Client: The target is an HTH asnC-type domain-containing protein.

Target sequence: MGLSEAAVRQRVQKLLDQGVMQIVAVTDPLTVGFRRQAMVGINVEGDLDPVADALTAMAECEYVVMTAGSFDLMVEIVCEDDDHLLDVINKRIRTLPGVRSTESFVYLKLKKQTYMWGTR

Starting nanobody, numbered sequentially along the chain: QVQLVESGGGLVQAGGSLRLSCAASGFTFPILVMAWYRQAPGKEREWVAAIFIKSGTLKYADSVKGRFTISRDNAKNTVYLQMNSLKPEDTAVYYCYVDSRKVYWGQGTQVTVSA

Co-folded model of the target and the binder:
Amino acid sequence: MGLSEAAVRQRVQKLLDQGVMQIVAVTDPLTVGFRRQAMVGINVEGDLDPVADALTAMAECEYVVMTAGSFDLMVEIVCEDDDHLLDVINKRIRTLPGVRSTESFVYLKLKKQTYMWGTR
Amino acid sequence: QVQLVESGGGLVQAGGSLRLSCAASGFTFPILVMAWYRQAPGKEREWVAAIFIKSGTLKYADSVKGRFTISRDNAKNTVYLQMNSLKPEDTAVYYCYVDSRKVYWGQGTQVTVSA
């Protein structure tokens, strides 16, 4: 028992229009030519918000979160190569006014990467 | 051909004032942050004051709060640092800093505060 292509398309479009569903592509950054990925923990002197906003505007930052713990901010960066990674961390993130310290966790191998869009 | 040109440095007695200017030109991407850094002899370069452009938020290092004021002229793409109540400890080379897709530094301007 099958639905026609048109009927399927209409049902999918209805879900998208209602905001019930979104269609996303998920890629492995290391496979598609981004050769370096890292999580960077950041501690900030004073107000976090302007620093977080600046990080959010950086193209290399794919994930920016304010945390309660050993770090004030955690950011995930994706870079082309080692020189790009060095530039972003040392010359850009560390030099943002208010950044007190950083700790980098450079990815060696992605064992699992899943983006689950469930009905929580 | 991004250019940052600082001016306004010089010699001043303690308690005096100076105003630094940095004319920024040649940017093709949005500017995210404009700031001033300084480096004293034998010390690491440190941030002094910053404008986060999108929010308009200003940040100051604790050592200069209440004495220094950062501002900018959007029409001229120029950032200023008004330095009042100067102390000998403020003696340093002051650098203009702009983050726009990448970080750019000016050549620096010397500020010397005599006792």
């Amino acid at each position: 028992m099958g639905l026609s292509e048109a009927a399927v398309r209409q049902r999918v479009q209805k879900l998208l229009d209602q905001g019930v569903m979104q269609i996303v592509a998920v890629t492995d950054p290391l496979t598609v030519g981004f050769r370096r990925q890292a999580m960077v923990g950041i501690n900030v002197e004073g107000d976090l918000d302007p620093v977080a906003d600046a990080l959010t505007a950086m193209a290399e930052c794919e994930y920016v979160v304010m945390t309660a713990g050993s770090f004030d901010l955690m950011v995930e960066i994706v870079c082309e190569d080692d020189d790009h990674l060095l530039d972003v961390i040392n010359k850009r993130i560390r030099t943002l006014p208010g950044v007190r310290s950083t700790e980098s966790f450079v990815y060696l191998k992605l064992k699992k990467q899943t983006y689950m869009w469930g009905t929580r | 051909q991004v250019q940052l040109v600082e001016s306004g440095g010089g010699l001043v007695q303690a308690g005096g004032s100076l105003r630094l200017s940095c004319a920024a030109s040649g940017f093709t991407f949005p500017i995210l942050v404009m700031a001033w850094y300084r480096q004293a002899p034998g010390k690491e370069r440190e941030w002094v004051a910053a404008i986060f452009i999108k929010s308009g938020t200003l940040k100051y290092a604790d050592s200069v709060k209440g004495r220094f004021t950062i501002s900018r002229d959007n029409a001229k793409n120029t950032v200023y640092l008004q330095m009042n109540s100067l102390k000998p400890e403020d003696t340093a080379v002051y650098y203009c800093y702009v983050d726009s897709r990448k970080v750019y530094w000016g050549q620096g301007t010397q500020v010397t505060v005599s006792a």

Consultant: Every structure and outcome here is a computed prediction, with no assay behind it.

Client: The binder's Leu32, in CDR1, rests against the target's Ala57. Estimate whether L32P improves, impairs, or maintains binding.

Consultant: It likely impairs binding severely. The mutant has no reliable predicted pose. Proline shortens the side chain and restricts the backbone, so it may both give up the Ala57 contact and distort the loop.

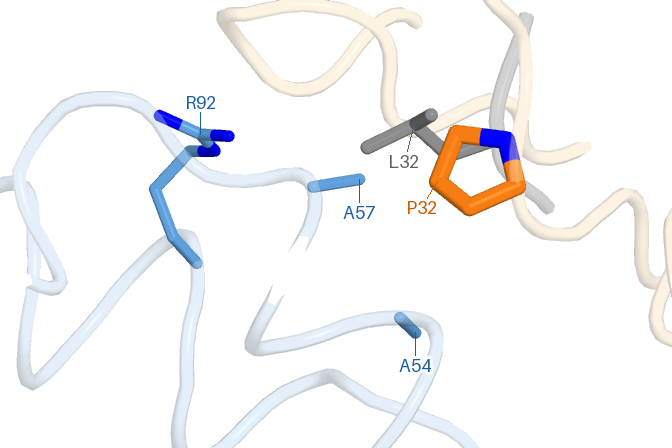
L32P near the target's Ala54, Ala57 and Arg92, with the old side chain gray, the new one orange and target residues blue. Throughout, dashed lines are the polar contacts of just the one model drawn; the text counts only contacts that most of the models share.

Client: Our Tyr97, in CDR3, hydrogen-bonds to the backbone and side chain of the target's Thr95, and packs against Thr95 and Pro97. Does Y97S damage the interface?

Consultant: Yes, predicted binding suffers badly, and the model cannot place the binder with confidence. Serine keeps a hydroxyl, but probably holds it too far from Thr95, and it has no ring to cover the target's proline.

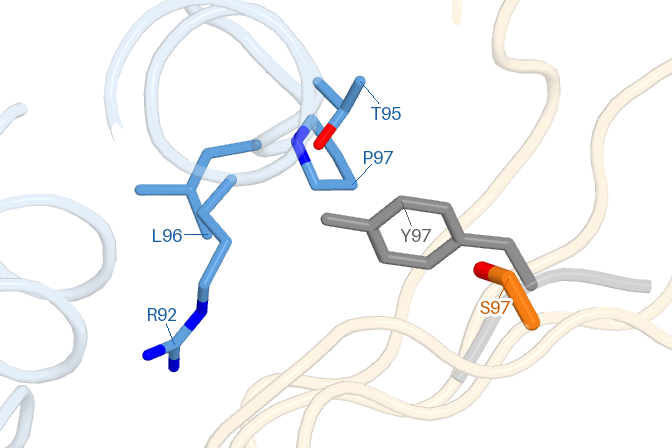
Y97S with the target's Arg92, Thr95, Leu96 and Pro97.

Client: Val103 in CDR3 lies against the target's Arg92. Is V103Q an upgrade?

Consultant: No, a large predicted downgrade, with no dependable pose. Valine can nestle against the hydrocarbon part of an arginine side chain, and the longer glutamine may not fit that space.

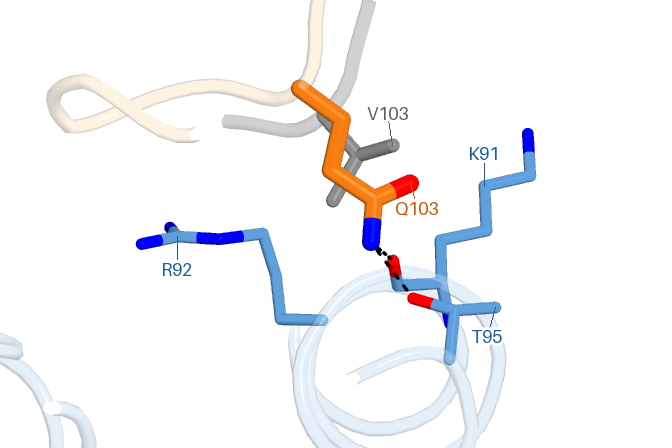
V103Q beside the target's Lys91, Arg92 and Thr95.

Client: Lys54 in CDR2 makes no consistent contact with the target. Compared with the parent, does the K54I mutant bind better?

Consultant: Yes, predicted binding improves. Ile54 only grazes the target's Asp53 and Ala57. A little nonpolar contact with that helix may help, though so light a touch hardly explains the gain. K54I becomes the parent.

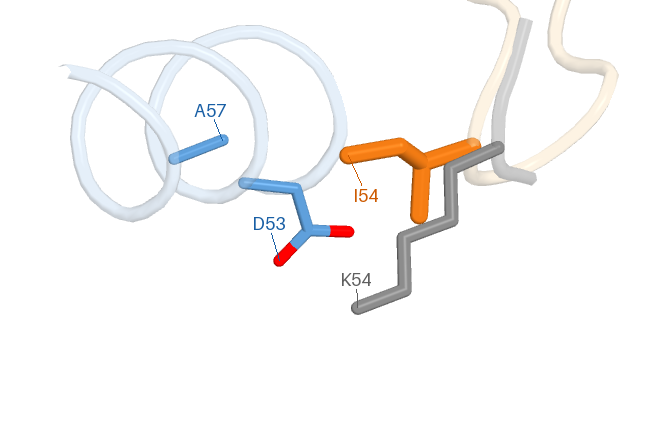
K54I with the target's Asp53 and Ala57.

Client: Return to our Tyr97, with its hydrogen bonds to the target's Thr95 and its packing on Thr95 and Pro97. Estimate the effect of Y97N.

Consultant: It likely impairs binding greatly, and no convincing pose emerges. Asparagine can donate and accept hydrogen bonds, but like serine it presumably lacks tyrosine's reach and broad packing surface.

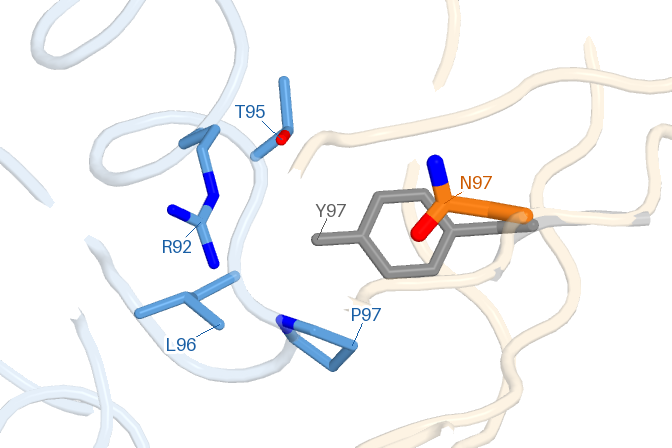
Y97N laid onto the parent's pose, with the target's Arg92, Thr95, Leu96 and Pro97.

Client: Ala50 in CDR2 touches the target's Pro97. Can you tell me whether A50L harms the interface?

Consultant: Yes, binding likely suffers heavily, and the binder's placement becomes uncertain. The proline is already surrounded by the binder's Val33, Trp47, Phe52 and Tyr97. I infer that a methyl group fits among them, whereas leucine crowds the proline out.

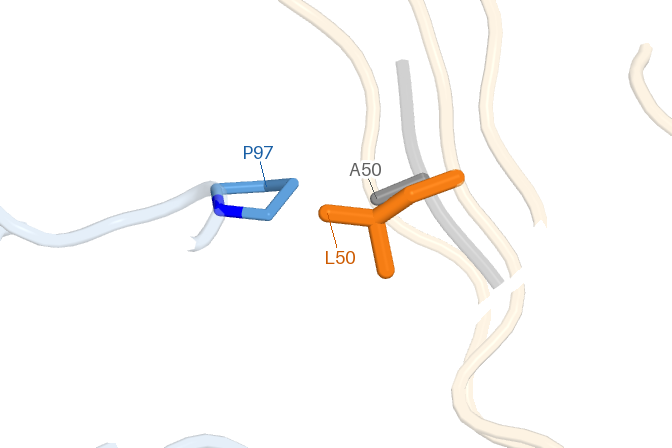
A50L next to the target's Pro97.

Client: The parent still has Leu32 against the target's Ala57. Is L32M an upgrade?

Consultant: No, it is predicted to be a steep downgrade. Met32 still reaches Ala57, but our Tyr97 loses its hydrogen bond to the side chain of the target's Thr95. Leucine's branched shape may help seat the binder in a way that neither methionine nor proline reproduces.

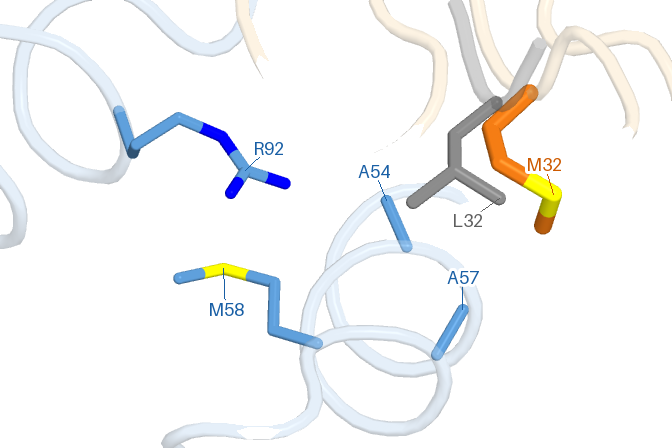
L32M with the target's Ala54, Ala57, Met58 and Arg92.

Client: Lys59 in CDR2 hydrogen-bonds to the backbone of the target's Glu45 and Asp47. Does K59R bind better than the parent?

Consultant: No, predicted binding is on a par. Arg59 makes the same backbone bonds, although our Phe52 loses touch with the target's Ala54. Either long, positive donor seems to suit this acidic loop. The parent keeps its lysine.

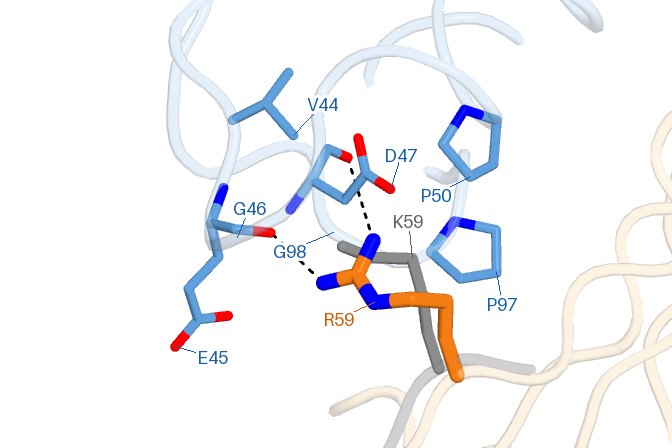
K59R with nearby target residues, including Glu45, Gly46 and Asp47.

Client: Phe52 in CDR2 packs against the target's Pro50, Val51, Ala54 and Pro97. Would F52S improve, impair, or maintain binding?

Consultant: It likely impairs binding sharply, leaving no trustworthy pose. The ring spans a nonpolar patch where a target helix meets the Pro97 loop. Small, polar serine would probably leave that patch uncovered.

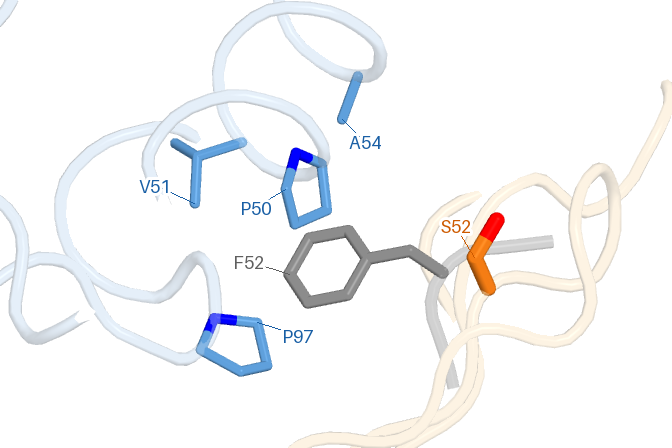
F52S laid onto the parent's pose, with the target's Pro50, Val51, Ala54 and Pro97.

Client: Consider our Tyr97 again, bonded to the target's Thr95 and lying against Thr95 and Pro97. Does Y97T damage the interface?

Consultant: Yes, the predicted loss is large, and the model finds no arrangement it is sure of. Threonine offers a hydroxyl and a methyl group, but both stay close to the backbone. A polar group apparently has to be held as far out as tyrosine holds it.

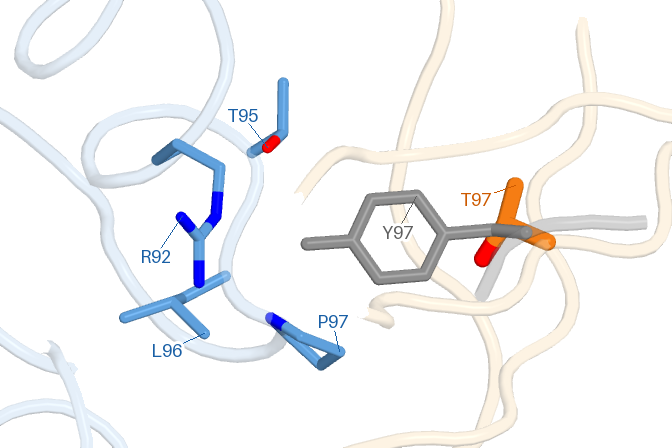
Y97T with the target's Arg92, Thr95, Leu96 and Pro97.

Client: In the current parent, Val103 packs against the target's Lys91 as well as Arg92. Is V103I an upgrade?

Consultant: No, a major predicted downgrade, without a credible pose. Isoleucine keeps valine's branching and nonpolar character and adds just one carbon. That suggests a very tight space, with size mattering at least as much as polarity.

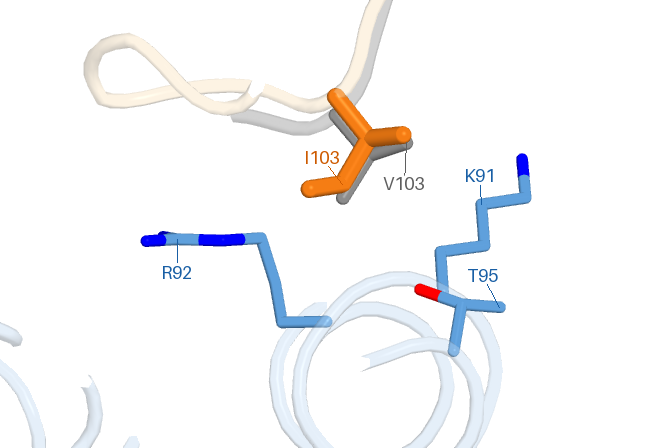
V103I beside the target's Lys91, Arg92 and Thr95.

Client: Val33 in CDR1 contacts the target's Pro97. Does the V33I mutant improve on the parent's binding?

Consultant: No, predicted binding declines. Ile33 keeps the contact, our Tyr37 now also meets that proline, and our Trp47 reaches the target's Glu45. However, our Leu32 leaves the target's Ala57, and our Tyr97 loses its bond to the Thr95 side chain. The extra bulk seems to shift the binder, gaining packing at the cost of more useful contacts.

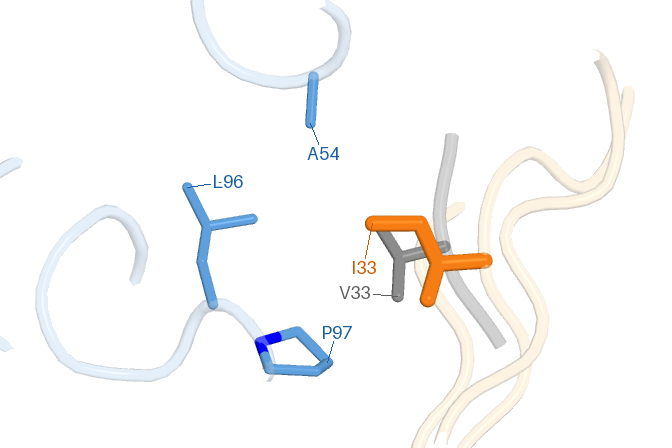
V33I with the target's Ala54, Leu96 and Pro97.

Client: Back to our Val103, against the target's Lys91 and Arg92. Estimate what V103L does to binding.

Consultant: It likely impairs binding by a wide margin. Leu103 touches the target's Lys91 and Thr95 but no longer Arg92. Leucine branches farther from the backbone, which may prevent it from settling against the arginine as valine does.

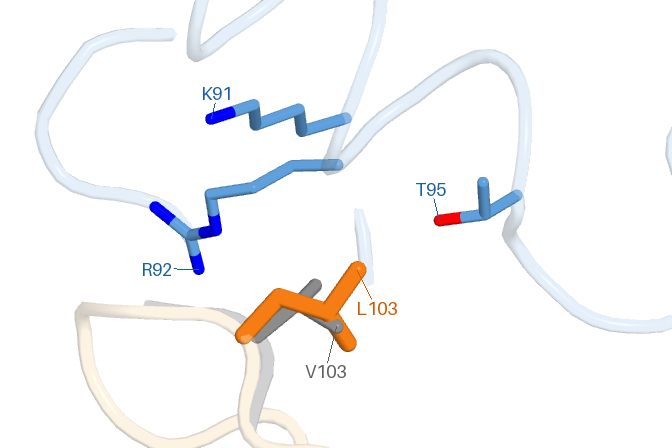
V103L beside the target's Lys91, Arg92 and Thr95.

Client: Arg101 in CDR3 uses its backbone to hydrogen-bond to the target's Arg92. Would R101D damage the interface?

Consultant: No, it likely benefits binding. Asp101 keeps that bond, and the backbone of our Ser100 now bonds to Arg92 too. Replacing a positive charge with a negative one probably lets the loop close around the target's arginine, even though no new salt bridge appears. R101D joins K54I in the parent.

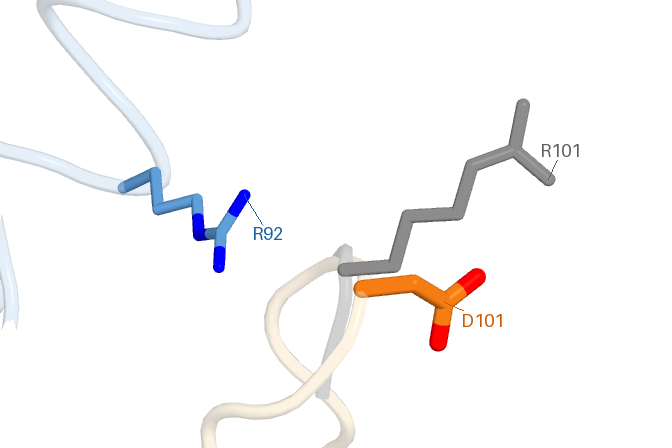
R101D with the target's Arg92.

Client: Next door in CDR3, Lys102 only brushes the target's Arg92. Is K102Q an upgrade?

Consultant: No, more of a sidegrade in the predictions. Gln102 has the same glancing contact. This side chain seems too peripheral for its charge to matter much, and the parent stays as it is.

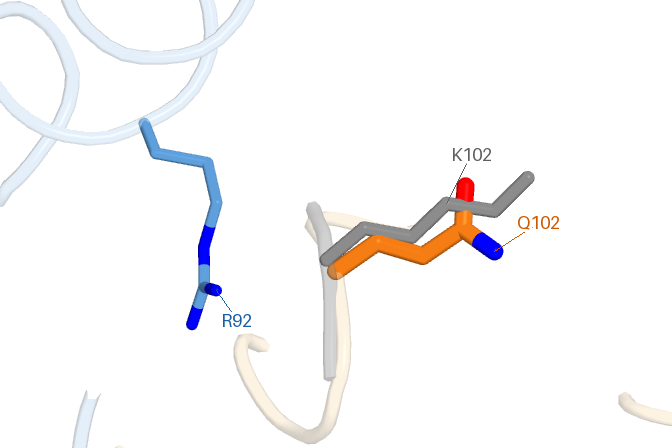
K102Q with the target's Arg92.

Client: Asp99 in CDR3 packs against the target's Arg92 and forms a salt bridge with it. Compared with the parent, does D99N bind better?

Consultant: Yes, predicted binding improves. Asn99 trades the salt bridge for hydrogen bonds to both the side chain and the backbone of Arg92. An amide can donate as well as accept, which plausibly explains the backbone bond, and Asp101 may already supply enough negative charge. The gain comes despite our Asp62 lying near the target's like-charged Glu45 again, as it does in the starting design. D99N is carried forward.

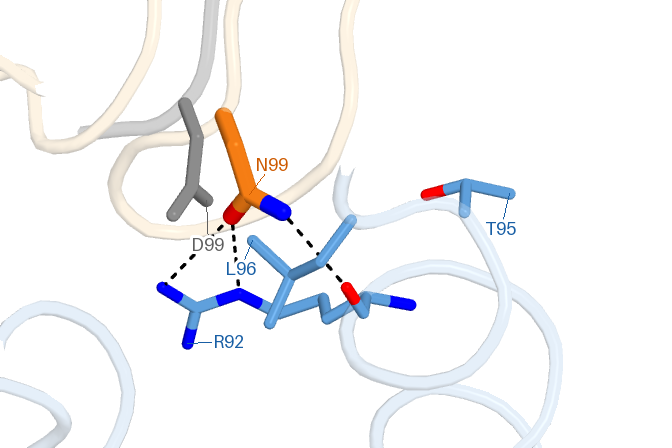
D99N with the target's Arg92, Thr95 and Leu96.

Client: In this parent, Val103 still lies against the target's Lys91 and Arg92. Does V103W improve, impair, or maintain binding?

Consultant: It likely impairs binding drastically. Trp103 touches Lys91 but loses Arg92. Aromatic rings often stack well on arginine, yet there seems to be no room here. Glutamine, isoleucine, leucine and tryptophan differ in chemistry, but all are larger than valine.

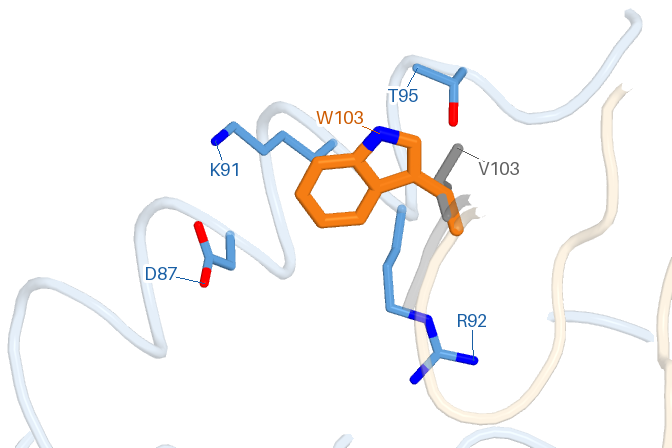
V103W with the target's Asp87, Lys91, Arg92 and Thr95.

Client: Our Tyr97 now packs against the target's Thr95 and still hydrogen-bonds to its backbone and side chain. Does Y97F damage the interface?

Consultant: Yes, predicted binding suffers greatly. Phe97 keeps the packing on Thr95 but makes none of the hydrogen bonds. Only the hydroxyl is removed, so this isolates its contribution. Together with the serine, asparagine and threonine mutants, it suggests the site needs both the hydroxyl and the ring that positions it.

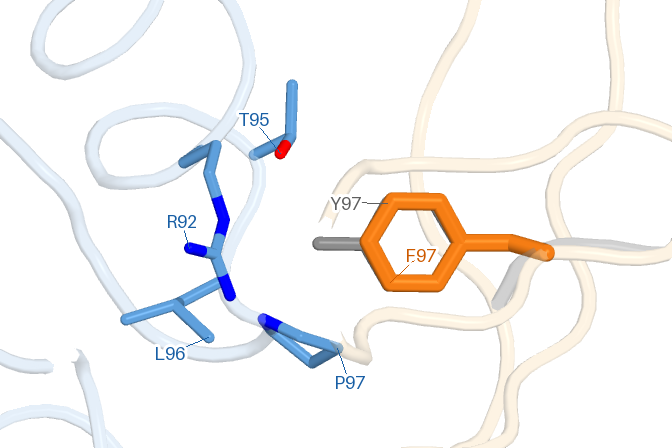
Y97F with the target's Arg92, Thr95, Leu96 and Pro97.

Client: Which design comes out best overall?

Consultant: It is K54I+D99N+R101D, which has a confidently modelled interface and is predicted to bind far better than the starting nanobody.

Its sequence is: QVQLVESGGGLVQAGGSLRLSCAASGFTFPILVMAWYRQAPGKEREWVAAIFIISGTLKYADSVKGRFTISRDNAKNTVYLQMNSLKPEDTAVYYCYVNSDKVYWGQGTQVTVSA

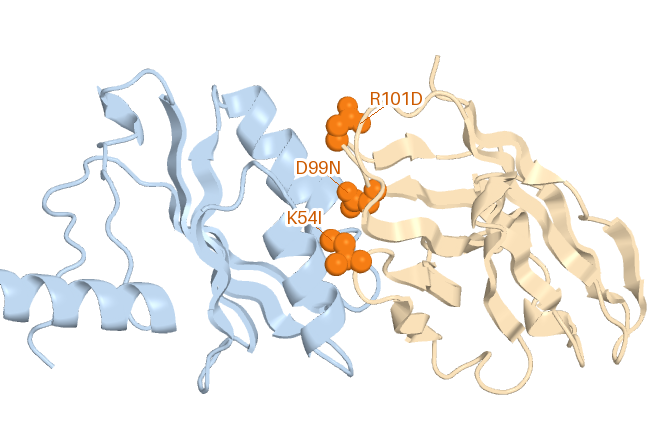
The whole final complex, with the target pale blue, the binder pale orange and the side chains changed by K54I+D99N+R101D as orange spheres.

Client: What does this target want from a binder?

Consultant: The predictions favor a close nonpolar fit around the target's Pro97, flanked by hydrogen bonds. On the binder, that means compact Val33 and Ala50 beside Trp47, with the Phe52 ring extending over the target's Pro50, Val51 and Ala54. They favor tyrosine at binder position 97 to bond with the target's Thr95, whose backbone also bonds to our Tyr37.

The target's Arg92 is best met by Asn99, the backbones of Ser100 and Asp101, and a small valine at 103. Lysine or arginine at binder position 59 serves the backbone of the target's Glu45 and Asp47. At the edges, the predictions prefer isoleucine to lysine at 54 and leucine to proline or methionine at 32, while 102 accepts lysine or glutamine.

They argue against adding bulk at binder positions 33, 50 or 103, replacing the ring at 52 with a small polar group, losing either the ring or the hydroxyl at 97, and keeping a positive side chain at 101 beside the target's Arg92.